Scientist: The target is an HNH domain-containing protein from Streptococcus: MFDYRFTNFEKYNYSDVKQQKNALGKEIDEKAISNIGLHYDKIKSKESKYYERFEEIYHHKCAYCGVSTAINPALLYEIDHFFNKLQTTFGSDDLSVDIIDNLILSCRNCNQSKKEFAVNDVHSIIHPDSREIKEVFNRGEHFEIKIAPQYCKNEKIQSFYNKMKFHYRFRKLDYLLLNLYFLKEKFPKYEKLYSKLLEFRNSTPSLKKYK

The starting design is a 67-residue minibinder: MSEPSQEFIKTLAAITKRVVEDVFGEDGLYEKIMRFLSERFAGLGVDIDRLDDDETIRNFNRAFEAL

Structure prediction before any mutation:
Amino acid sequence: MFDYRFTNFEKYNYSDVKQQKNALGKEIDEKAISNIGLHYDKIKSKESKYYERFEEIYHHKCAYCGVSTAINPALLYEIDHFFNKLQTTFGSDDLSVDIIDNLILSCRNCNQSKKEFAVNDVHSIIHPDSREIKEVFNRGEHFEIKIAPQYCKNEKIQSFYNKMKFHYRFRKLDYLLLNLYFLKEKFPKYEKLYSKLLEFRNSTPSLKKYK
Amino acid sequence: MSEPSQEFIKTLAAITKRVVEDVFGEDGLYEKIMRFLSERFAGLGVDIDRLDDDETIRNFNRAFEAL
Repeated sequence: MFDYRFTNFEKYNYSDVKQQKNALGKEIDEKAISNIGLHYDKIKSKESKYYERFEEIYHHKCAYCGVSTAINPALLYEIDHFFNKLQTTFGSDDLSVDIIDNLILSCRNCNQSKKEFAVNDVHSIIHPDSREIKEVFNRGEHFEIKIAPQYCKNEKIQSFYNKMKFHYRFRKLDYLLLNLYFLKEKFPKYEKLYSKLLEFRNSTPSLKKYK
Repeated sequence: MSEPSQEFIKTLAAITKRVVEDVFGEDGLYEKIMRFLSERFAGLGVDIDRLDDDETIRNFNRAFEAL
């Protein structure tokens, strides 16, 4: 089953992201003078060499929706706290929310949409680095993000899906543009199709509004 | 570099048409966008006005694998 965040053009995936983040976290700790084990402040700046490494781990894509910086370089990508600071006591572990395992590369749309969502019982399967998230969501034939049939009655997954605005129509257009980006990289005759549709997307700021 | 198959181009056109209709169907630019798509795909050998077959869209993954 294809991961809903990737196209058929992409030869990479997120199967090693946890391991790569752990290695980066250890490197940061080995070189840190202070705040050992606290990774957020060391990664969050785009001037940081660690931010570039973190972005490379996610292949320059939003970990939630798969939108690449290549499509919309004007979009700011942000480091999202998967368990937000209001959930510091979620679960039985006494872990700082600033540890790299809790940090996700996110586009602004996904980060702002998620901001108030309290991650709960389903956290292990909707975490972007989990093996399960590609089984929870898939892409339909019209490029829509869908909840897989085995999860479609789970109210907490439905709540996450709706909160993230995964059902919004602009998600289809962004996935079309992602496919066209890679297509025009292989076949230059598709450049005009890609660039003009991107221009139409960018000239219509209301796409991200309700409906 | 090998050219995409006609089946792939038809499938791409059908999906593009559907996505544009869903996203821009009530936008003042819709007619302009559809005219652009018609011209672009005609140049690729596809008449977008004859693509209304859901079966064409369902073949996308198979057509893509043939690239």

How does it sit?

Colleague: The binder's first two helices cover a largely hydrophobic helical surface, including target L173, L176, L193 and F200. Its third helix reaches target N8, F9 and F143, while binder E3 and D22 form salt bridges with target K189 and K172. Every structure and binding effect here is computed, not measured.

Scientist: The first trial is F to Q at position 24, in the binder's first helix. The phenylalanine lies against target L173, F200, T204 and L207. What happens?

Colleague: Predicted affinity falls. Glutamine only grazes F200, and although binder V20 and I33 gain contacts, a polar amide probably cannot replace a ring in this greasy patch. The starting design stays the best design so far.

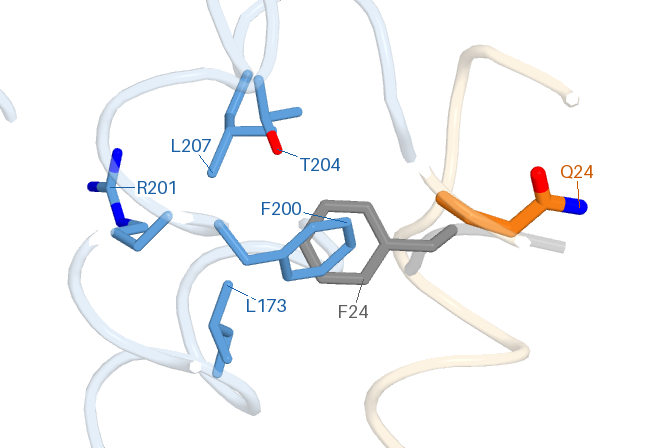
F to Q at position 24 near target L173, F200, T204 and L207, with the old side chain gray, the new one orange and target residues blue. These views use one predicted model apiece and draw its polar contacts as dashes; the description keeps to bonds found in a majority of the models.

Scientist: What about R to K at position 58, in the third helix, where arginine brushes target E141?

Colleague: Predicted affinity is about the same. Lysine keeps both the positive charge and the faint contact, so little changes chemically.

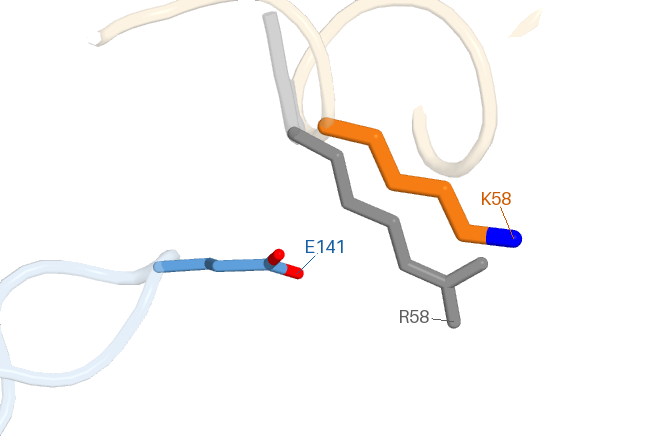
R to K at position 58, beside target E141.

Scientist: And D to T at position 27? That loop aspartate just reaches target T204.

Colleague: The modelled interface holds level. Threonine has no lasting contact, while binder K32 picks up target F200. The aspartate seems dispensable.

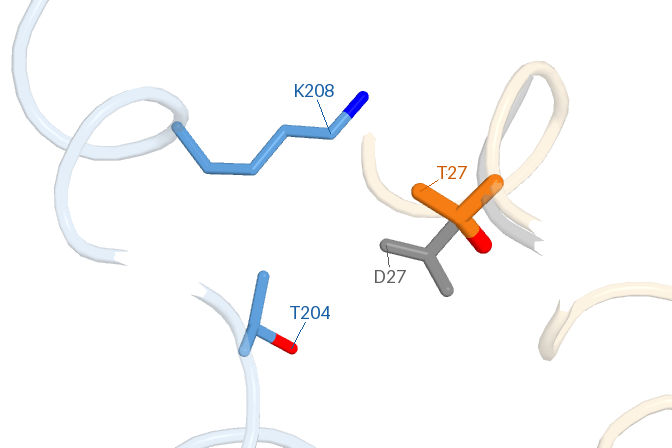
D to T at position 27, with target T204 and K208.

Scientist: Binder F64, in the third helix, rests on target N8 and F9. How does F to L at position 64 fare?

Colleague: Predicted affinity hardly moves. Leucine makes no steady contact, and binder I57 loses target H142. The ring apparently brings little net benefit.

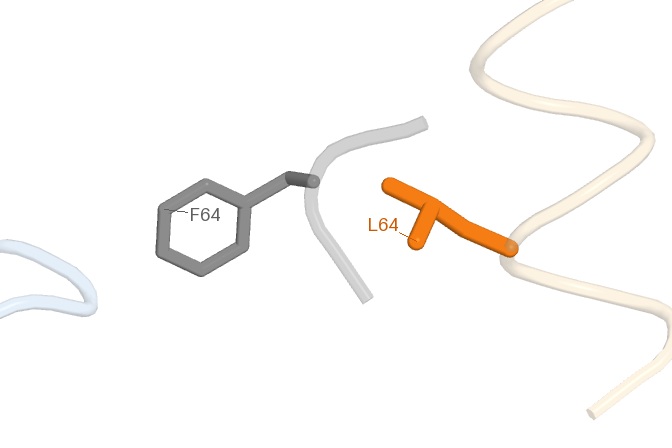
F to L at position 64, with the old binder laid onto the new pose and no target residue close enough to draw.

Scientist: Nearby is N to D at position 61, where the asparagine has no consistent partner on the target.

Colleague: That is expected to make little difference. Aspartate skims target N8, and binder K32 gains target F200, but the new charge finds no salt bridge.

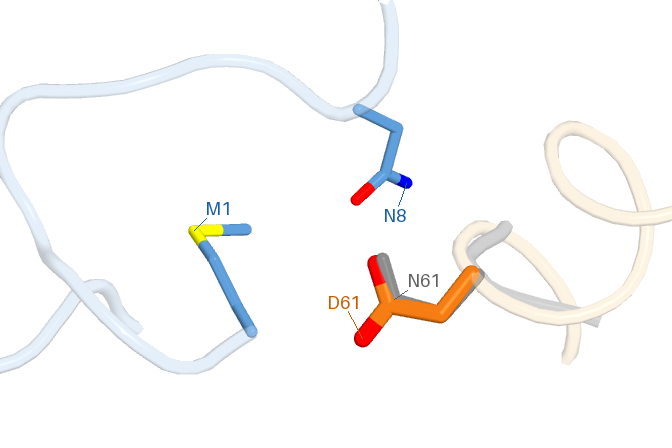
N to D at position 61, with target M1 and N8.

Scientist: The binder's opening methionine leans on target K186 and F187. What does M to V at position 1 do?

Colleague: Predicted affinity is essentially unchanged, though valine loses those contacts. Chain ends are often mobile, which may explain why they count for little.

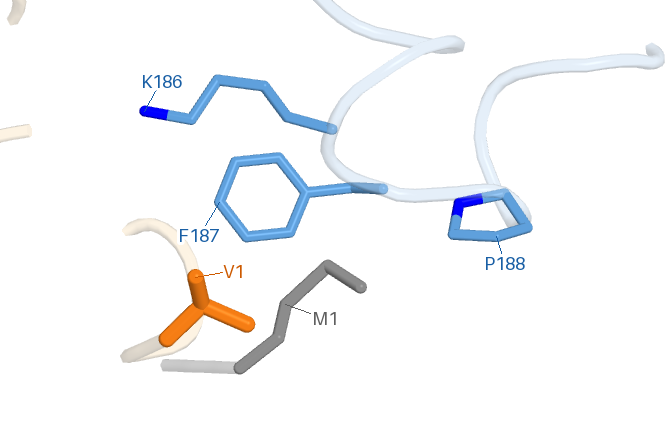
M to V at position 1, near target K186, F187 and P188.

Scientist: Binder E3, in the same loop, makes the salt bridge with target K189. What about E to D at position 3?

Colleague: The modelled interface is comparable. Aspartate keeps the bridge, presumably because the loop and lysine can accommodate a shorter acid.

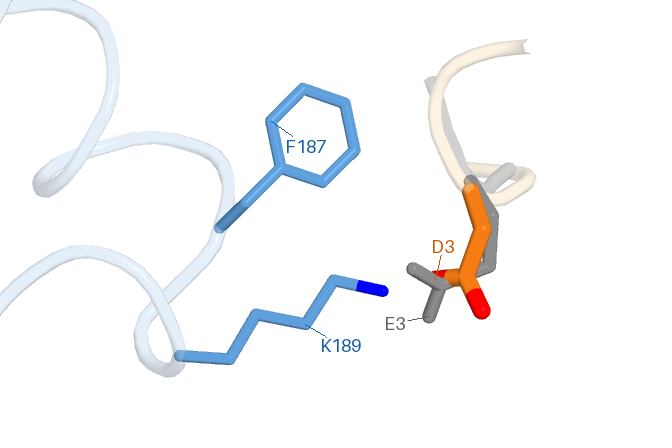
E to D at position 3, with target F187 and K189.

Scientist: In the second helix, binder L37 meets target L197. How does L to V at position 37 turn out?

Colleague: Predicted affinity stays about level. Valine scarcely reaches L197, while binder R40 gains target L193. A smaller hydrophobic residue seems tolerable here.

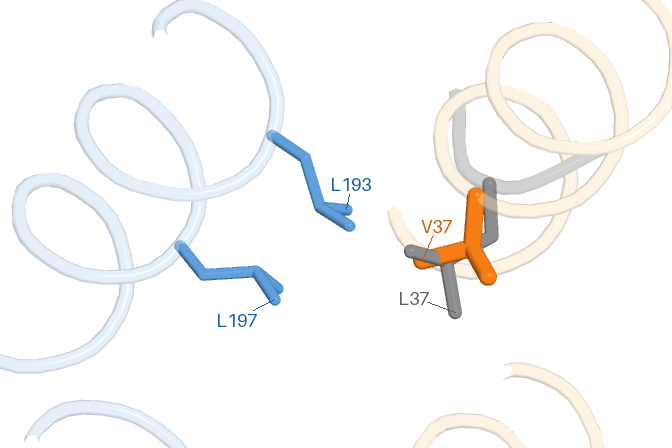
L to V at position 37, facing target L193 and L197.

Scientist: And L to P at position 37, replacing that same leucine against target L197?

Colleague: Predicted affinity is far lower, and the binder cannot be placed reliably. Proline lacks the backbone hydrogen a helix needs. Since valine is tolerated, a disrupted helix is a likelier cause than the lost contact.

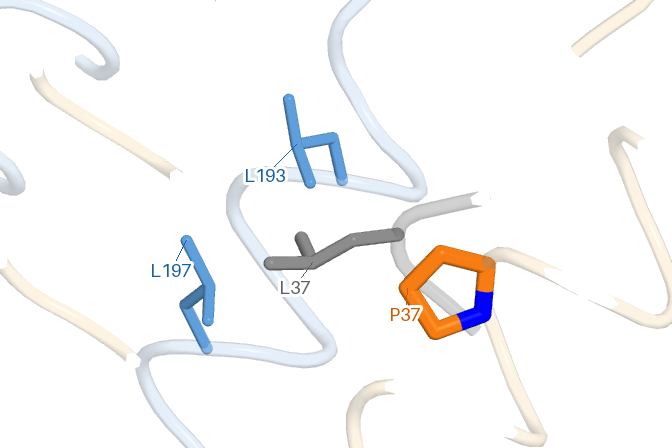
L to P at position 37, with target L193 and L197.

Scientist: Next is F to Y at position 60, in the third helix, where the ring contacts target F143.

Colleague: There is no appreciable change in predicted affinity. Tyrosine hydrogen-bonds to target N179 in place of the F143 contact, perhaps an even trade. The starting design remains the best design so far.

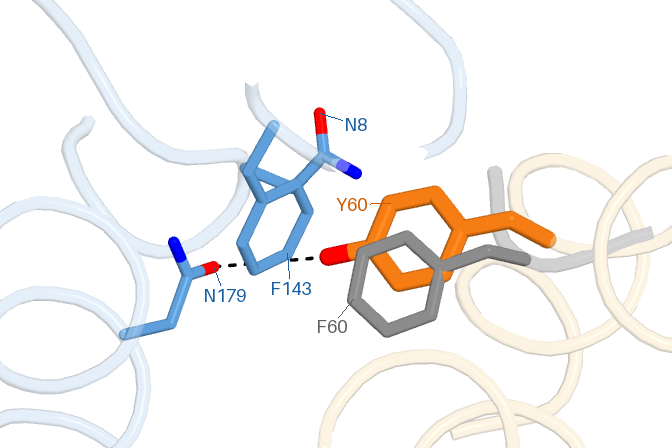
F to Y at position 60, among target N8, F143 and N179.

Scientist: What about F to A at position 64, replacing the ring that rests on target N8 and F9?

Colleague: Predicted affinity rises, and this becomes the best design so far. Alanine still touches N8 but gives up F9. It favors helices, and its small size may let this one settle against the target in a way phenylalanine and leucine do not.

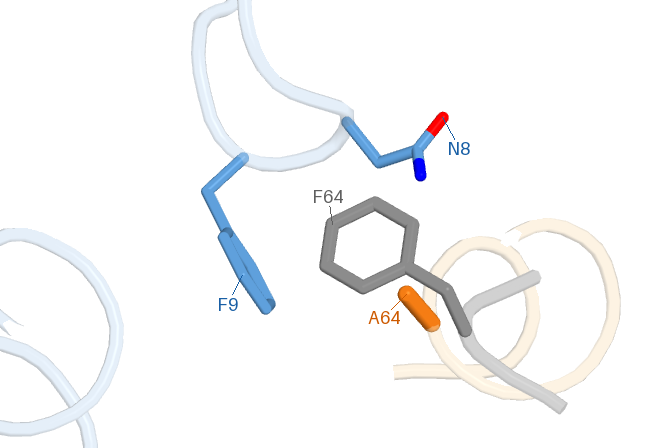
F to A at position 64, beside target N8 and F9.

Scientist: On that design comes R to F at position 40, in the second helix. The arginine lies against target K192, close to its positive charge.

Colleague: The modelled interface improves, so this mutation is carried forward with A64. Phenylalanine nestles against target Y190 and L193. Removing charge repulsion and adding hydrophobic packing probably outweigh the contacts that binder L12, L37 and I57 lose, though this trial cannot separate the two benefits.

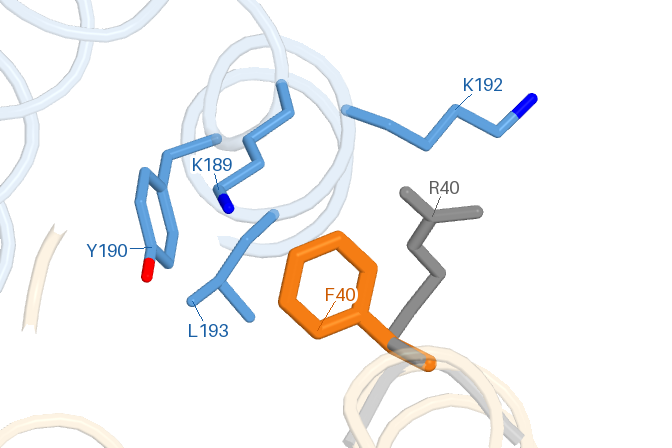
R to F at position 40, with target K189, Y190, K192 and L193.

Scientist: In the best design so far, binder K32 contacts target F200. What does K to E at position 32 do?

Colleague: Predicted affinity is similar, and the mutation is not kept. Glutamate also lies against F200, and binder L12 regains target L180. That contact probably relies on the side chain's carbon stem, whatever the charge.

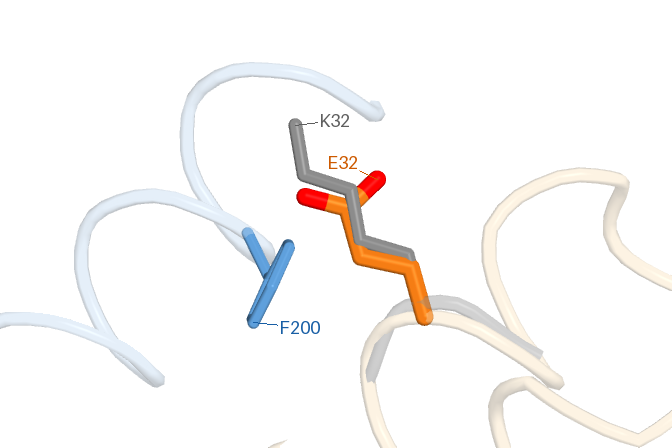
K to E at position 32, against target F200.

Scientist: How about A to Q at position 64, where alanine touches target N8?

Colleague: That is expected to hurt, so alanine stays. Glutamine hydrogen-bonds to target N8 and N179 and reaches F9. However, binder N61 loses its hydrogen bond to N8, F60 loses N179, and V19 loses target F143. Despite gains at binder L12 and I57, the longer side chain may be displacing its neighbors.

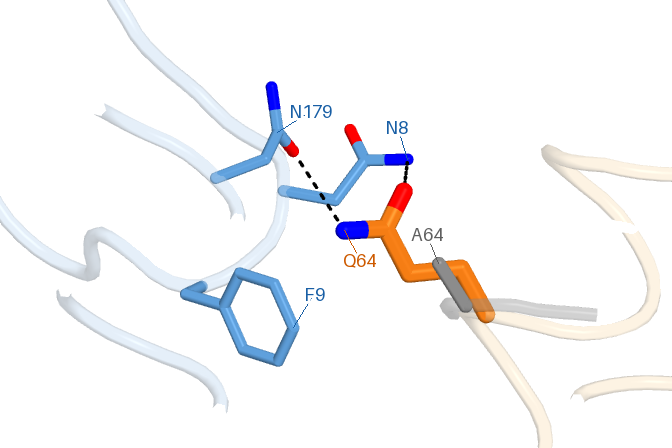
A to Q at position 64, with target N8, F9 and N179.

Scientist: Take F to Y at position 60 with A64 and F40 present. The phenylalanine now touches target F143 and N179.

Colleague: Predicted affinity is again about even, so phenylalanine stays. Tyrosine keeps both contacts and hydrogen-bonds to N179, while binder F8 and L12 gain contacts. The new bond may only repay the cost of taking the hydroxyl out of water.

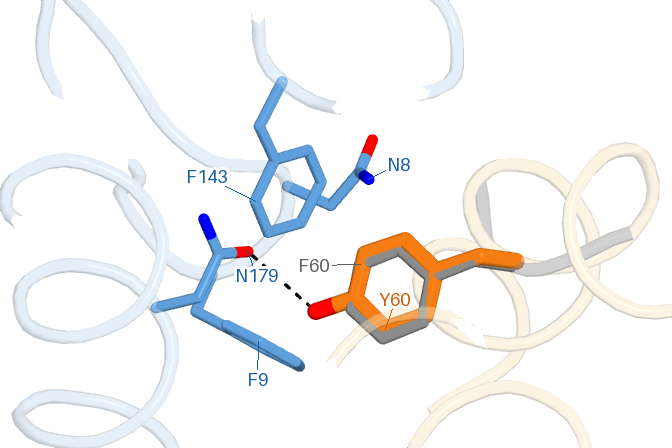
F to Y at position 60, with target N8, F9, F143 and N179.

Scientist: Which design is best overall?

Colleague: The one with F to A at position 64 and R to F at position 40. Its interface is confidently modelled, and its predicted affinity is higher than the starting design's: MSEPSQEFIKTLAAITKRVVEDVFGEDGLYEKIMRFLSEFFAGLGVDIDRLDDDETIRNFNRAAEAL

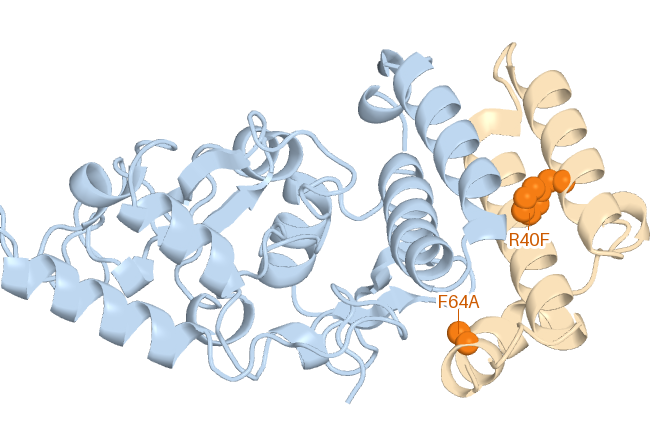
The final complex, with the target pale blue, the binder pale orange and the changed side chains as orange spheres.

Scientist: So what does this target want from a binder?

Colleague: The predictions favor aromatic residues on its hydrophobic helical face: binder F24 against target L173, F200 and L207, and binder F40 against target Y190 and L193. Binder V19, V23, F36 and L44 also line the interface, though no trial tests them.

Beside target N8, small alanine does best at binder position 64. Position 60 accepts phenylalanine or tyrosine, position 37 leucine or valine, and either acid at position 3 pairs with target K189. Positions 1, 27, 32, 58 and 61 tolerate the mutations tried.

The predictions argue against glutamine at position 24, arginine at 40 beside target K192, proline within the helix at 37, and bulk at 64, even when it brings new hydrogen bonds.